The target is a DUF1499 domain-containing protein from Bacteria, and the binder is a 92-residue minibinder.

Target sequence: MTARTLAPCPSSPNCVSTQAADERHAIAPFRYRTSKAEARELLKTVVCSLPRAQLVEEDESYLHYEFTSLLLRFVDDVEFLLDDETKTVHFRSASRTGYGDFGVNRKRMEEIRALAEGKL

Starting binder sequence: SNQLIKEVYEFIVKNLKKLIEIVKEVAKKEGKDPEKVMKGVMEHPKFKETFSKLLEIFASTPNTPEILKAKKDLFLDFLKLVELIIVEVINQ

Structure prediction before any mutation:
């Protein structure tokens, strides 16, 4: 019964969050018009279509994926938190190592947005 | 300390060796000449620019614990870039 939250981004720019206020880390959330359960399953379908994504934890309002890079196996964490009161998918995408990410975290979430658009 | 410096440099050497082996393996898997792929990676403008900056920073800054941490992070970022370059070169 503990409410889930998304951690804030660290100071490094290798993180994007729908709940960050600063321009470097901020990213727009997704909206959905379906039920929370339908939105969650659509997100799982979309993420499943992306390479090297592994679901590592989930509940009714939450999904946690690890994305592993092709060769050197760097891991980025992608977490989704669905707020059914506002029909909003909050998310955070962050690299575990290094300082930067060459925009990979933002690019990943915008790709997911494009794949999910019109279907949420 | 000298032990922390040693650990960071050993980490760098180990990962550079691993990167070389990965280039060979990927080239072989894709039916390409490993030496040509390696040359393409090393001659890539982003590789040359970033590697040169990395070497300059390593040579020109002290090895305090805070700066060693930053150097390790910069090296990890360089490895992420090289992975992207390998994929680009292989797909040419």
């Amino acid at each position: 019964m503990t409410a889930r939250t998304l951690a804030p981004c660290p100071s490094s720019p290798n993180c994007v969050s729908t709940q960050a206020a600063d321009e470097r880390h901020a990213i727009a959330p997704f909206r959905y018009r379906t039920s929370k359960a339908e939105a969650r399953e659509l997100l799982k379908t979309v993420v499943c279509s992306l390479p090297r994504a592994q679901l590592v934890e989930e509940d009714e309002s939450y999904l946690h994926y690890e994305f592993t890079s092709l060769l050197l196996r760097f891991v980025d964490d992608v977490e989704f938190l669905l707020d059914d009161e506002t029909k909003t998918v909050h998310f955070r995408s962050a690299s575990r190592t290094g300082y930067g990410d060459f925009g990979v975290n933002r690019k990943r979430m915008e790709e997911i947005r494009a794949l999910a658009e019109g279907k949420l | 300390s000298n032990q922390l410096i040693k650990e960071v440099y050993e980490f760098i050497v180990k990962n550079l060796k691993k990167l070389i082996e990965i280039v060979k393996e990927v080239a072989k898997k894709e039916g390409k000449d490993p030496e040509k792929v390696m040359k393409g990676v090393m001659e890539h403008p982003k590789f040359k620019e970033t590697f040169s900056k990395l070497l300059e920073i390593f040579a020109s800054t002290p090895n305090t614990p805070e700066i060693l941490k930053a150097k390790k992070d910069l090296f990890l970022d360089f490895l992420k870039l090289v992975e992207l370059i390998i994929v680009e070169v292989i797909n040419q």

All the structures and outcomes described here were computed, not measured at the bench.

The first variant changed the starting design, its parent, at three places: K18I on the first helix, and L79S and E83L on the fourth. Together they were predicted to weaken binding greatly. In the parent, Lys18 had no steady contact with the target, Leu79 packed against the target's Phe74, and Glu83 hydrogen-bonded through its side chain to Ser69 and to the backbone of Leu70, Leu71 and Leu72. The leucine at 83 could not form those side-chain hydrogen bonds, which may have contributed. The variant gave no trustworthy docked structure, though, so the three effects can't be separated. The parent was kept.

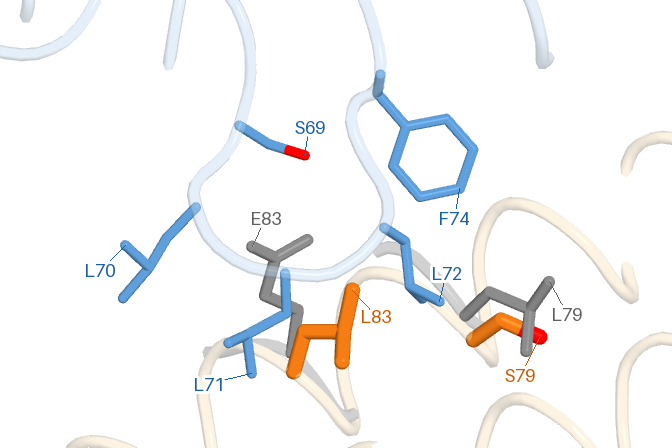
Close-up of E83L and L79S laid onto the parent's pose, with the old side chains in gray, the new ones in orange and the target's Ser69, Leu70, Leu71, Leu72 and Phe74 in blue. These views use one predicted model apiece and draw its polar contacts as dashes; some don't hold up in repeat predictions, and the text doesn't count them.

Next came T61S, a single mutation in a loop of the binder. Computed binding went up, and this variant became the new parent. Serine is a slightly smaller relative of threonine that keeps the hydroxyl group. Neither residue had a steady contact with the target, so the contacts don't explain the gain.

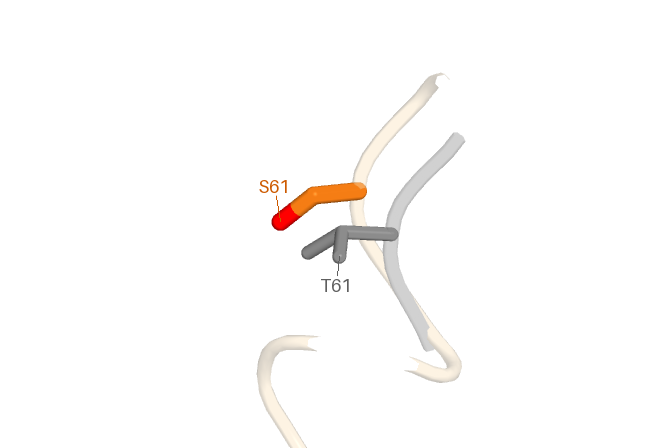
Close-up of T61S, with no target residue near enough to be drawn.

The following variant carried L81F on the fourth helix, and the mutation was computed to be strongly unfavorable. Leu81 packed against the target's Phe102, and so did the new phenylalanine. An aromatic ring facing another aromatic ring might look promising, but the contact was already there with leucine. Phenylalanine is bulkier and may have fitted less well, though the contacts alone don't show it. The parent stayed as it was.

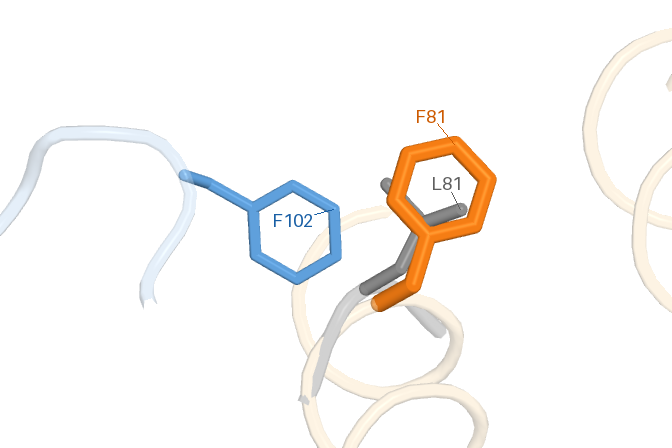
Close-up of L81F beside the target's Phe102.

L76S, one turn or so earlier on the same helix, was predicted to be deleterious. Leu76 had packed against the target's Phe74 and Gly98, while Ser76 touched both only lightly. Serine is smaller and more polar than leucine, so the likely reason is a loss of greasy contact with Phe74. The mutation was not carried forward.

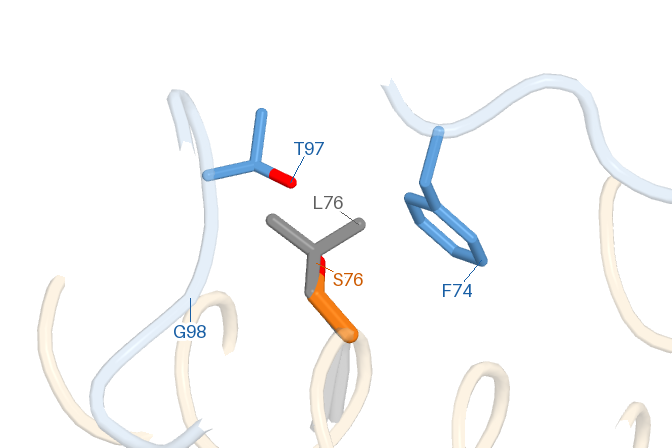
Close-up of L76S near the target's Phe74, Thr97 and Gly98.

Another variant combined L19F on the first helix with D73S and E83R on the fourth. Computed binding went down sharply. In the parent, Leu19 made only a loose contact with the target's Leu72, Asp73 packed against Gly98, and Glu83 held Ser69 and the backbone of the three leucines after it through side-chain hydrogen bonds. E83R reversed a charge and D73S removed one, but the model found no reliable pose from which to read the new contacts. Blame can't be assigned to any one of the three, and the parent was retained.

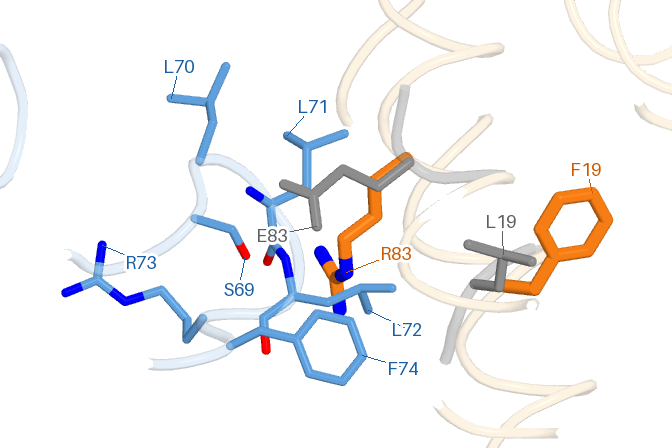
Close-up of E83R and L19F laid onto the parent's pose, with the target's Ser69, Leu70, Leu71, Leu72, Arg73 and Phe74.

D77E, L79Y and K80M then changed three nearby positions on the fourth helix. The set was predicted to weaken binding by a wide margin. Asp77 had made side-chain hydrogen bonds to the backbone of the target's Tyr99 and Gly100, and Lys80 to the backbone of Thr97 and Gly100, while Leu79 packed against Phe74. D77E kept the negative charge on a longer side chain; K80M removed a positive one, and with it the side chain's ability to make those hydrogen bonds. That loss may have mattered, but the predicted pose was again unreliable and the mutations were never separated here. The parent remained in place.

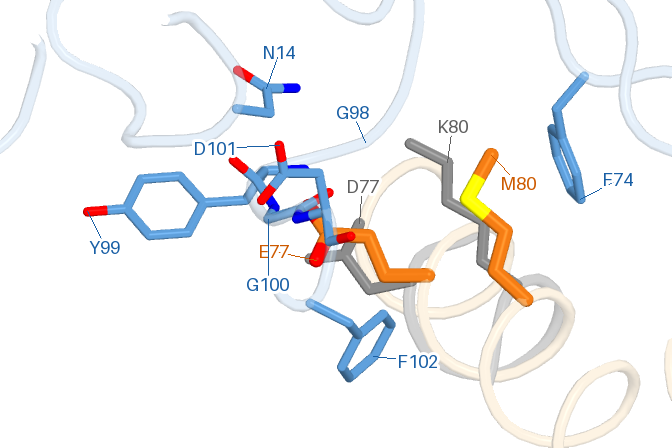
Close-up of D77E and K80M laid onto the parent's pose, with the target's Asn14, Phe74, Gly98, Tyr99, Gly100, Asp101 and Phe102.

Position 81 was revisited with L81R, which was predicted to be neutral. Arginine is long and charged where leucine is compact and greasy, yet it still packed against the target's Phe102. Since arginine is also larger than leucine, size alone can't account for the poor showing of L81F; the flexibility of arginine, compared with a stiff ring, is one possible difference. With no gain, the parent was unchanged.

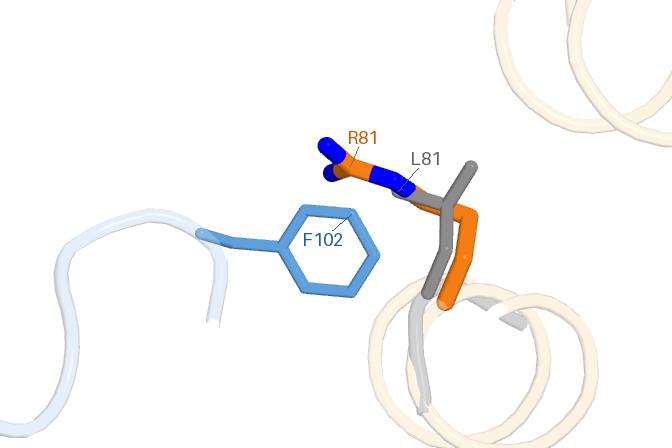
Close-up of L81R beside the target's Phe102.

E83R was next tried alone. It was computed to be strongly favorable and became the new parent. Arg83 gave up the hydrogen bonds that Glu83 had made and instead packed against the target's Ser69 and Leu71. Other parts of the interface changed too: on the binder, Ile5 now packed against Tyr99, Tyr9 against Phe102 and Pro34 against Leu71, while Ile22 lost Leu71 and Leu72, and Leu76 lost Gly98. The benefit may therefore owe more to these new contacts than to arginine itself. The result also suggests that E83R alone did not sink the earlier trio with L19F and D73S.

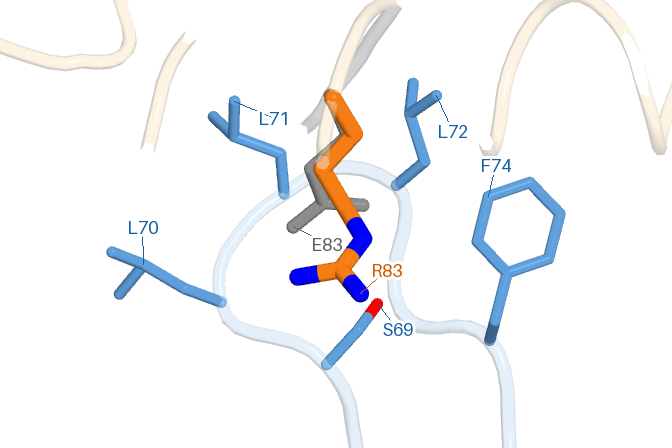
Close-up of E83R near the target's Ser69, Leu70, Leu71, Leu72 and Phe74.

I5V followed, on the first helix, and was predicted to weaken binding. Valine still packed against the target's Tyr99, as isoleucine had. It is slightly smaller, so it may have offered the ring a little less greasy surface. The parent, with Ile5, was kept.

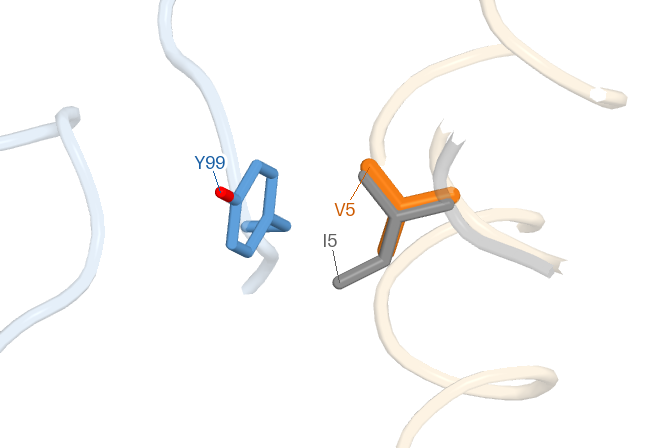
Close-up of I5V beside the target's Tyr99.

R83D put a negative charge back at position 83, on a shorter side chain than the original glutamate. Computed binding fell by a large amount. Asp83 did hydrogen-bond to the target's Ser69 and to the backbone of Leu70, Leu71 and Leu72. But Ile5 lost Tyr99, Tyr9 lost Phe102 and Pro34 lost Leu71, while Ile22, Leu76 and Leu79 regained contacts with Leu71, Gly98 and Phe74. A plausible reading is that the local hydrogen bonds did not make up for the contacts lost by the binder's first two helices. Arg83 stayed.

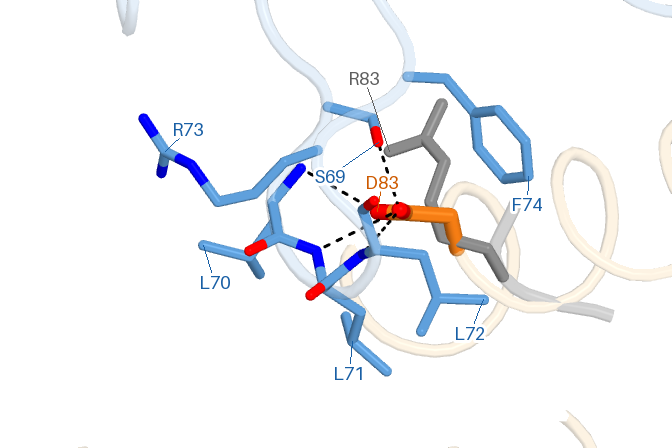
Close-up of R83D near the target's Ser69, Leu70, Leu71, Leu72, Arg73 and Phe74.

The next variant joined R83E to I12M and F51L, on the first and third helices. It was predicted to be highly deleterious. Neither Ile12 nor Phe51 had a steady contact with the target, and their replacements had none either. Glu83 recovered its hydrogen bonds to Ser69 and to the backbone of Leu70, Leu71 and Leu72, but the contacts of Ile5, Tyr9 and Pro34 were lost once more. That loss may explain the drop, though the three mutations came together and can't be judged singly. The parent was not replaced.

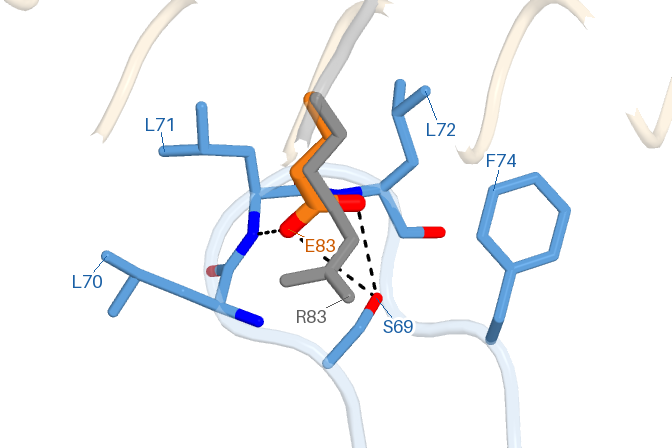
Close-up of R83E near the target's Ser69, Leu70, Leu71, Leu72 and Phe74.

Y9K, a lone mutation on the first helix, was computed to be strongly unfavorable. Tyr9 had packed against the target's Phe102. Lysine has no aromatic ring and carries a charge, so it probably suits that greasy neighbor less well. No dependable pose emerged, leaving the fate of the contact unknown, and the parent kept its tyrosine.

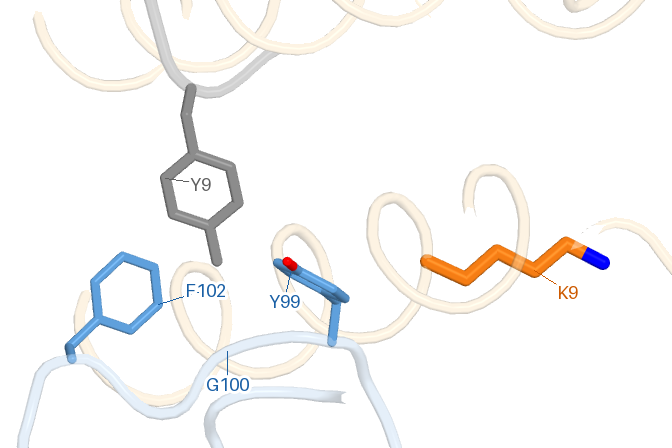
Close-up of Y9K laid onto the parent's pose, with the target's Tyr99, Gly100 and Phe102.

Position 9 changed again in a variant with Y9D, P34V and L74A, on the first, second and fourth helices. The combination was predicted to weaken binding greatly. Tyr9 packed against the target's Phe102, Pro34 against Leu70 and Leu71, and Leu74 sat loosely by Tyr99. Aspartate, small and charged, is a poor stand-in for an aromatic ring, which may be part of the story. The pose was too uncertain to show what each mutation did, and the parent carried on.

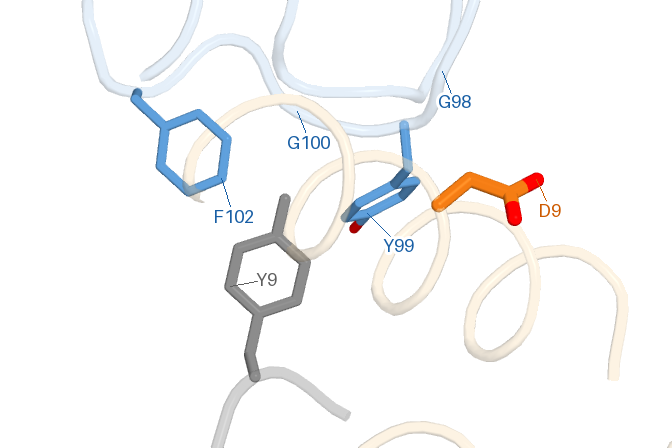
Close-up of Y9D laid onto the parent's pose, with the target's Gly98, Tyr99, Gly100 and Phe102.

I5V and R83E then returned together, along with S60K on the third helix. This time computed binding went up, and the variant became the new parent. Val5 still packed against the target's Tyr99, and Lys60, like Ser60, had no steady contact. Glu83 hydrogen-bonded to Ser69 and to the backbone of Leu70, Leu71 and Leu72, now without costing Tyr9 or Pro34 their contacts. Having both sets at once may explain the gain, although Asp73 lost a side-chain hydrogen bond to the backbone of Gly98. The credit belongs to the combination, since no variant isolated its parts in this setting.

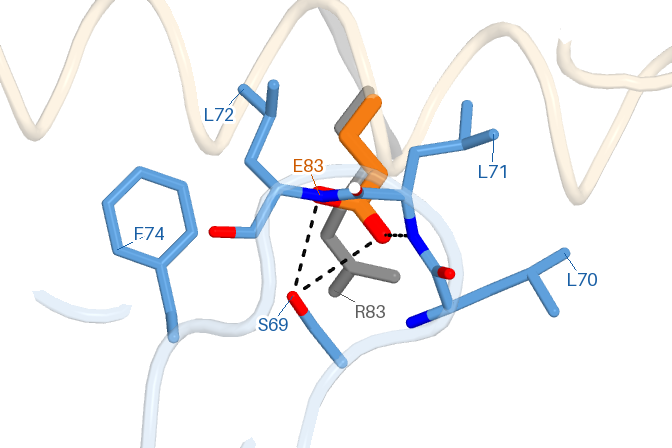
Close-up of R83E near the target's Ser69, Leu70, Leu71, Leu72 and Phe74.

K80E reversed a charge on the fourth helix and was predicted to be neutral. Lys80 had packed against the target's Phe74 and hydrogen-bonded through its side chain to the backbone of Thr97. Glu80 lost that hydrogen bond but packed against both Phe74 and Phe102. The added packing may have offset the loss. The parent was left alone.

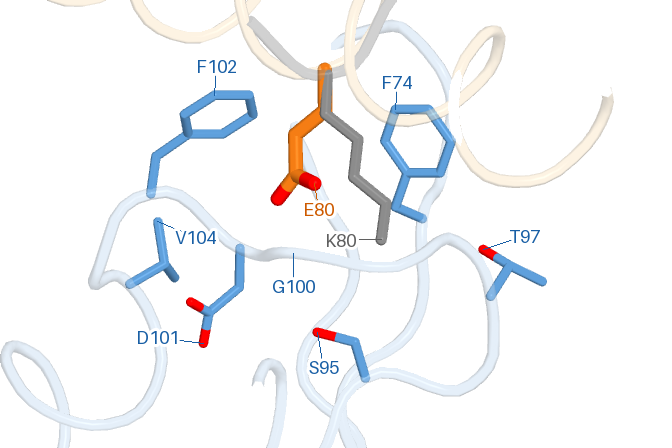
Close-up of K80E near the target's Phe74, Ser95, Thr97, Gly100, Asp101, Phe102 and Val104.

I86M, near the end of the fourth helix, also left computed binding about where it was. Isoleucine and methionine are both greasy and of similar size, and each packed against the target's Leu71. Nearby, Glu83 gained packing against Leu72 while Met38 lost it. The parent kept Ile86.

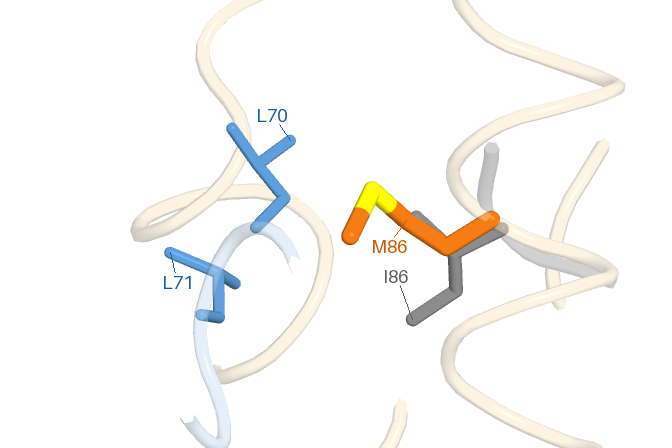
Close-up of I86M near the target's Leu70 and Leu71.

The next variant brought together Y9F, L74V and D77F, and was computed to be strongly unfavorable. Phe9 had no steady contact with the target, where Tyr9 had packed against Phe102. Val74 lost the loose touch on Tyr99 that Leu74 had made. Phe77 packed against Gly100 and Phe102, but its side chain could not make the hydrogen bonds that Asp77 had made to the backbone of Tyr99 and Gly100. Lys80 gained a hydrogen bond to the backbone of Gly100 and packing against Phe102, while Asp73 lost Tyr99. The missing Asp77 hydrogen bonds are a likely factor, but not an isolated one. The parent was kept.

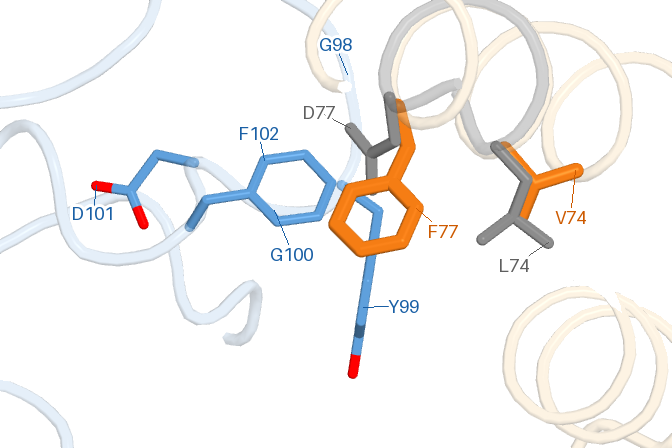
Close-up of D77F and L74V near the target's Gly98, Tyr99, Gly100, Asp101 and Phe102.

K80S, L84F and I86Y made up another fourth-helix set, and computed binding went down by a large margin. Ser80 only grazed the target's Phe74 and Phe102 and lost the hydrogen bond to the backbone of Thr97. Phe84 kept leucine's contacts with Phe102 and Val104, and Tyr86 packed against Leu70 and Leu71. Elsewhere, Val5 lost Tyr99, Tyr9 lost Phe102 and Pro34 lost Leu70, while Leu19, Ile22 and Val26 picked up contacts with Leu71 or Leu72. The two bulkier side chains may have shifted the binder, but the three mutations can't be told apart. The parent stood.

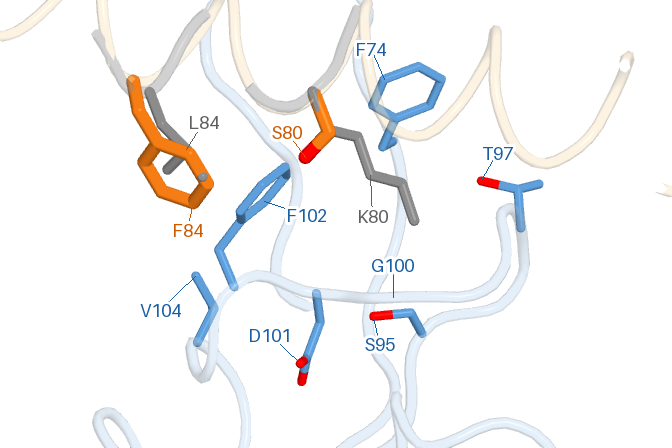
Close-up of K80S and L84F near the target's Phe74, Ser95, Thr97, Gly100, Asp101, Phe102 and Val104.

The overall best was the variant that added I5V, S60K and R83E to a parent already carrying T61S and E83R. Position 83 ended as the glutamate it began as, so the design differs from the start by I5V, S60K and T61S, and its binding is predicted to be far stronger.

Final binder sequence: SNQLVKEVYEFIVKNLKKLIEIVKEVAKKEGKDPEKVMKGVMEHPKFKETFSKLLEIFAKSPNTPEILKAKKDLFLDFLKLVELIIVEVINQ

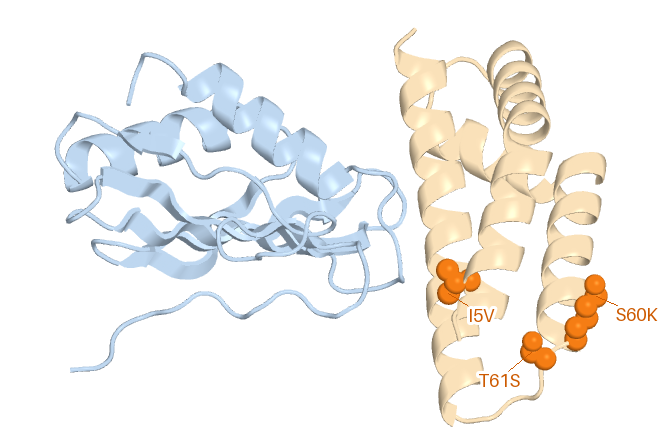
The whole final complex, with the target in pale blue, the binder in pale orange and the side chains that differ from the start as orange spheres.

The predictions favor a binder that grips this target from two sides. On the fourth helix, Glu83 suits the loop from Ser69 to Leu72, where its side chain can hydrogen-bond to Ser69 and to the backbone. Its value depended on the rest of the interface: arginine did far better in one parent, and restoring an acid there paid off only in the variant where the first helix kept its contacts. Asp77 does a similar job at the backbone of Tyr99 and Gly100, and both variants that changed it fared badly, though always alongside other mutations.

On the first helix, position 9 wants an aromatic side chain against Phe102, and tyrosine in particular looks best. Lysine alone was strongly unfavorable there, and aspartate and phenylalanine appeared only in failed combinations. Position 5 wants a small greasy residue against Tyr99; valine scored worse than isoleucine in one parent, yet belongs to the best design. Pro34 adds contact with Leu70 and Leu71.

Position 76 should stay greasy to cover Phe74. Position 81 tolerated arginine but not phenylalanine, 86 accepted methionine in place of isoleucine, and 80 accepted glutamate in place of lysine. What the predictions advise against is a small polar residue at 76, the loss of tyrosine at 9, and any local improvement that pulls the first helix away from Tyr99 and Phe102. The gain from T61S, and whatever S60K contributed, remain unexplained by contacts.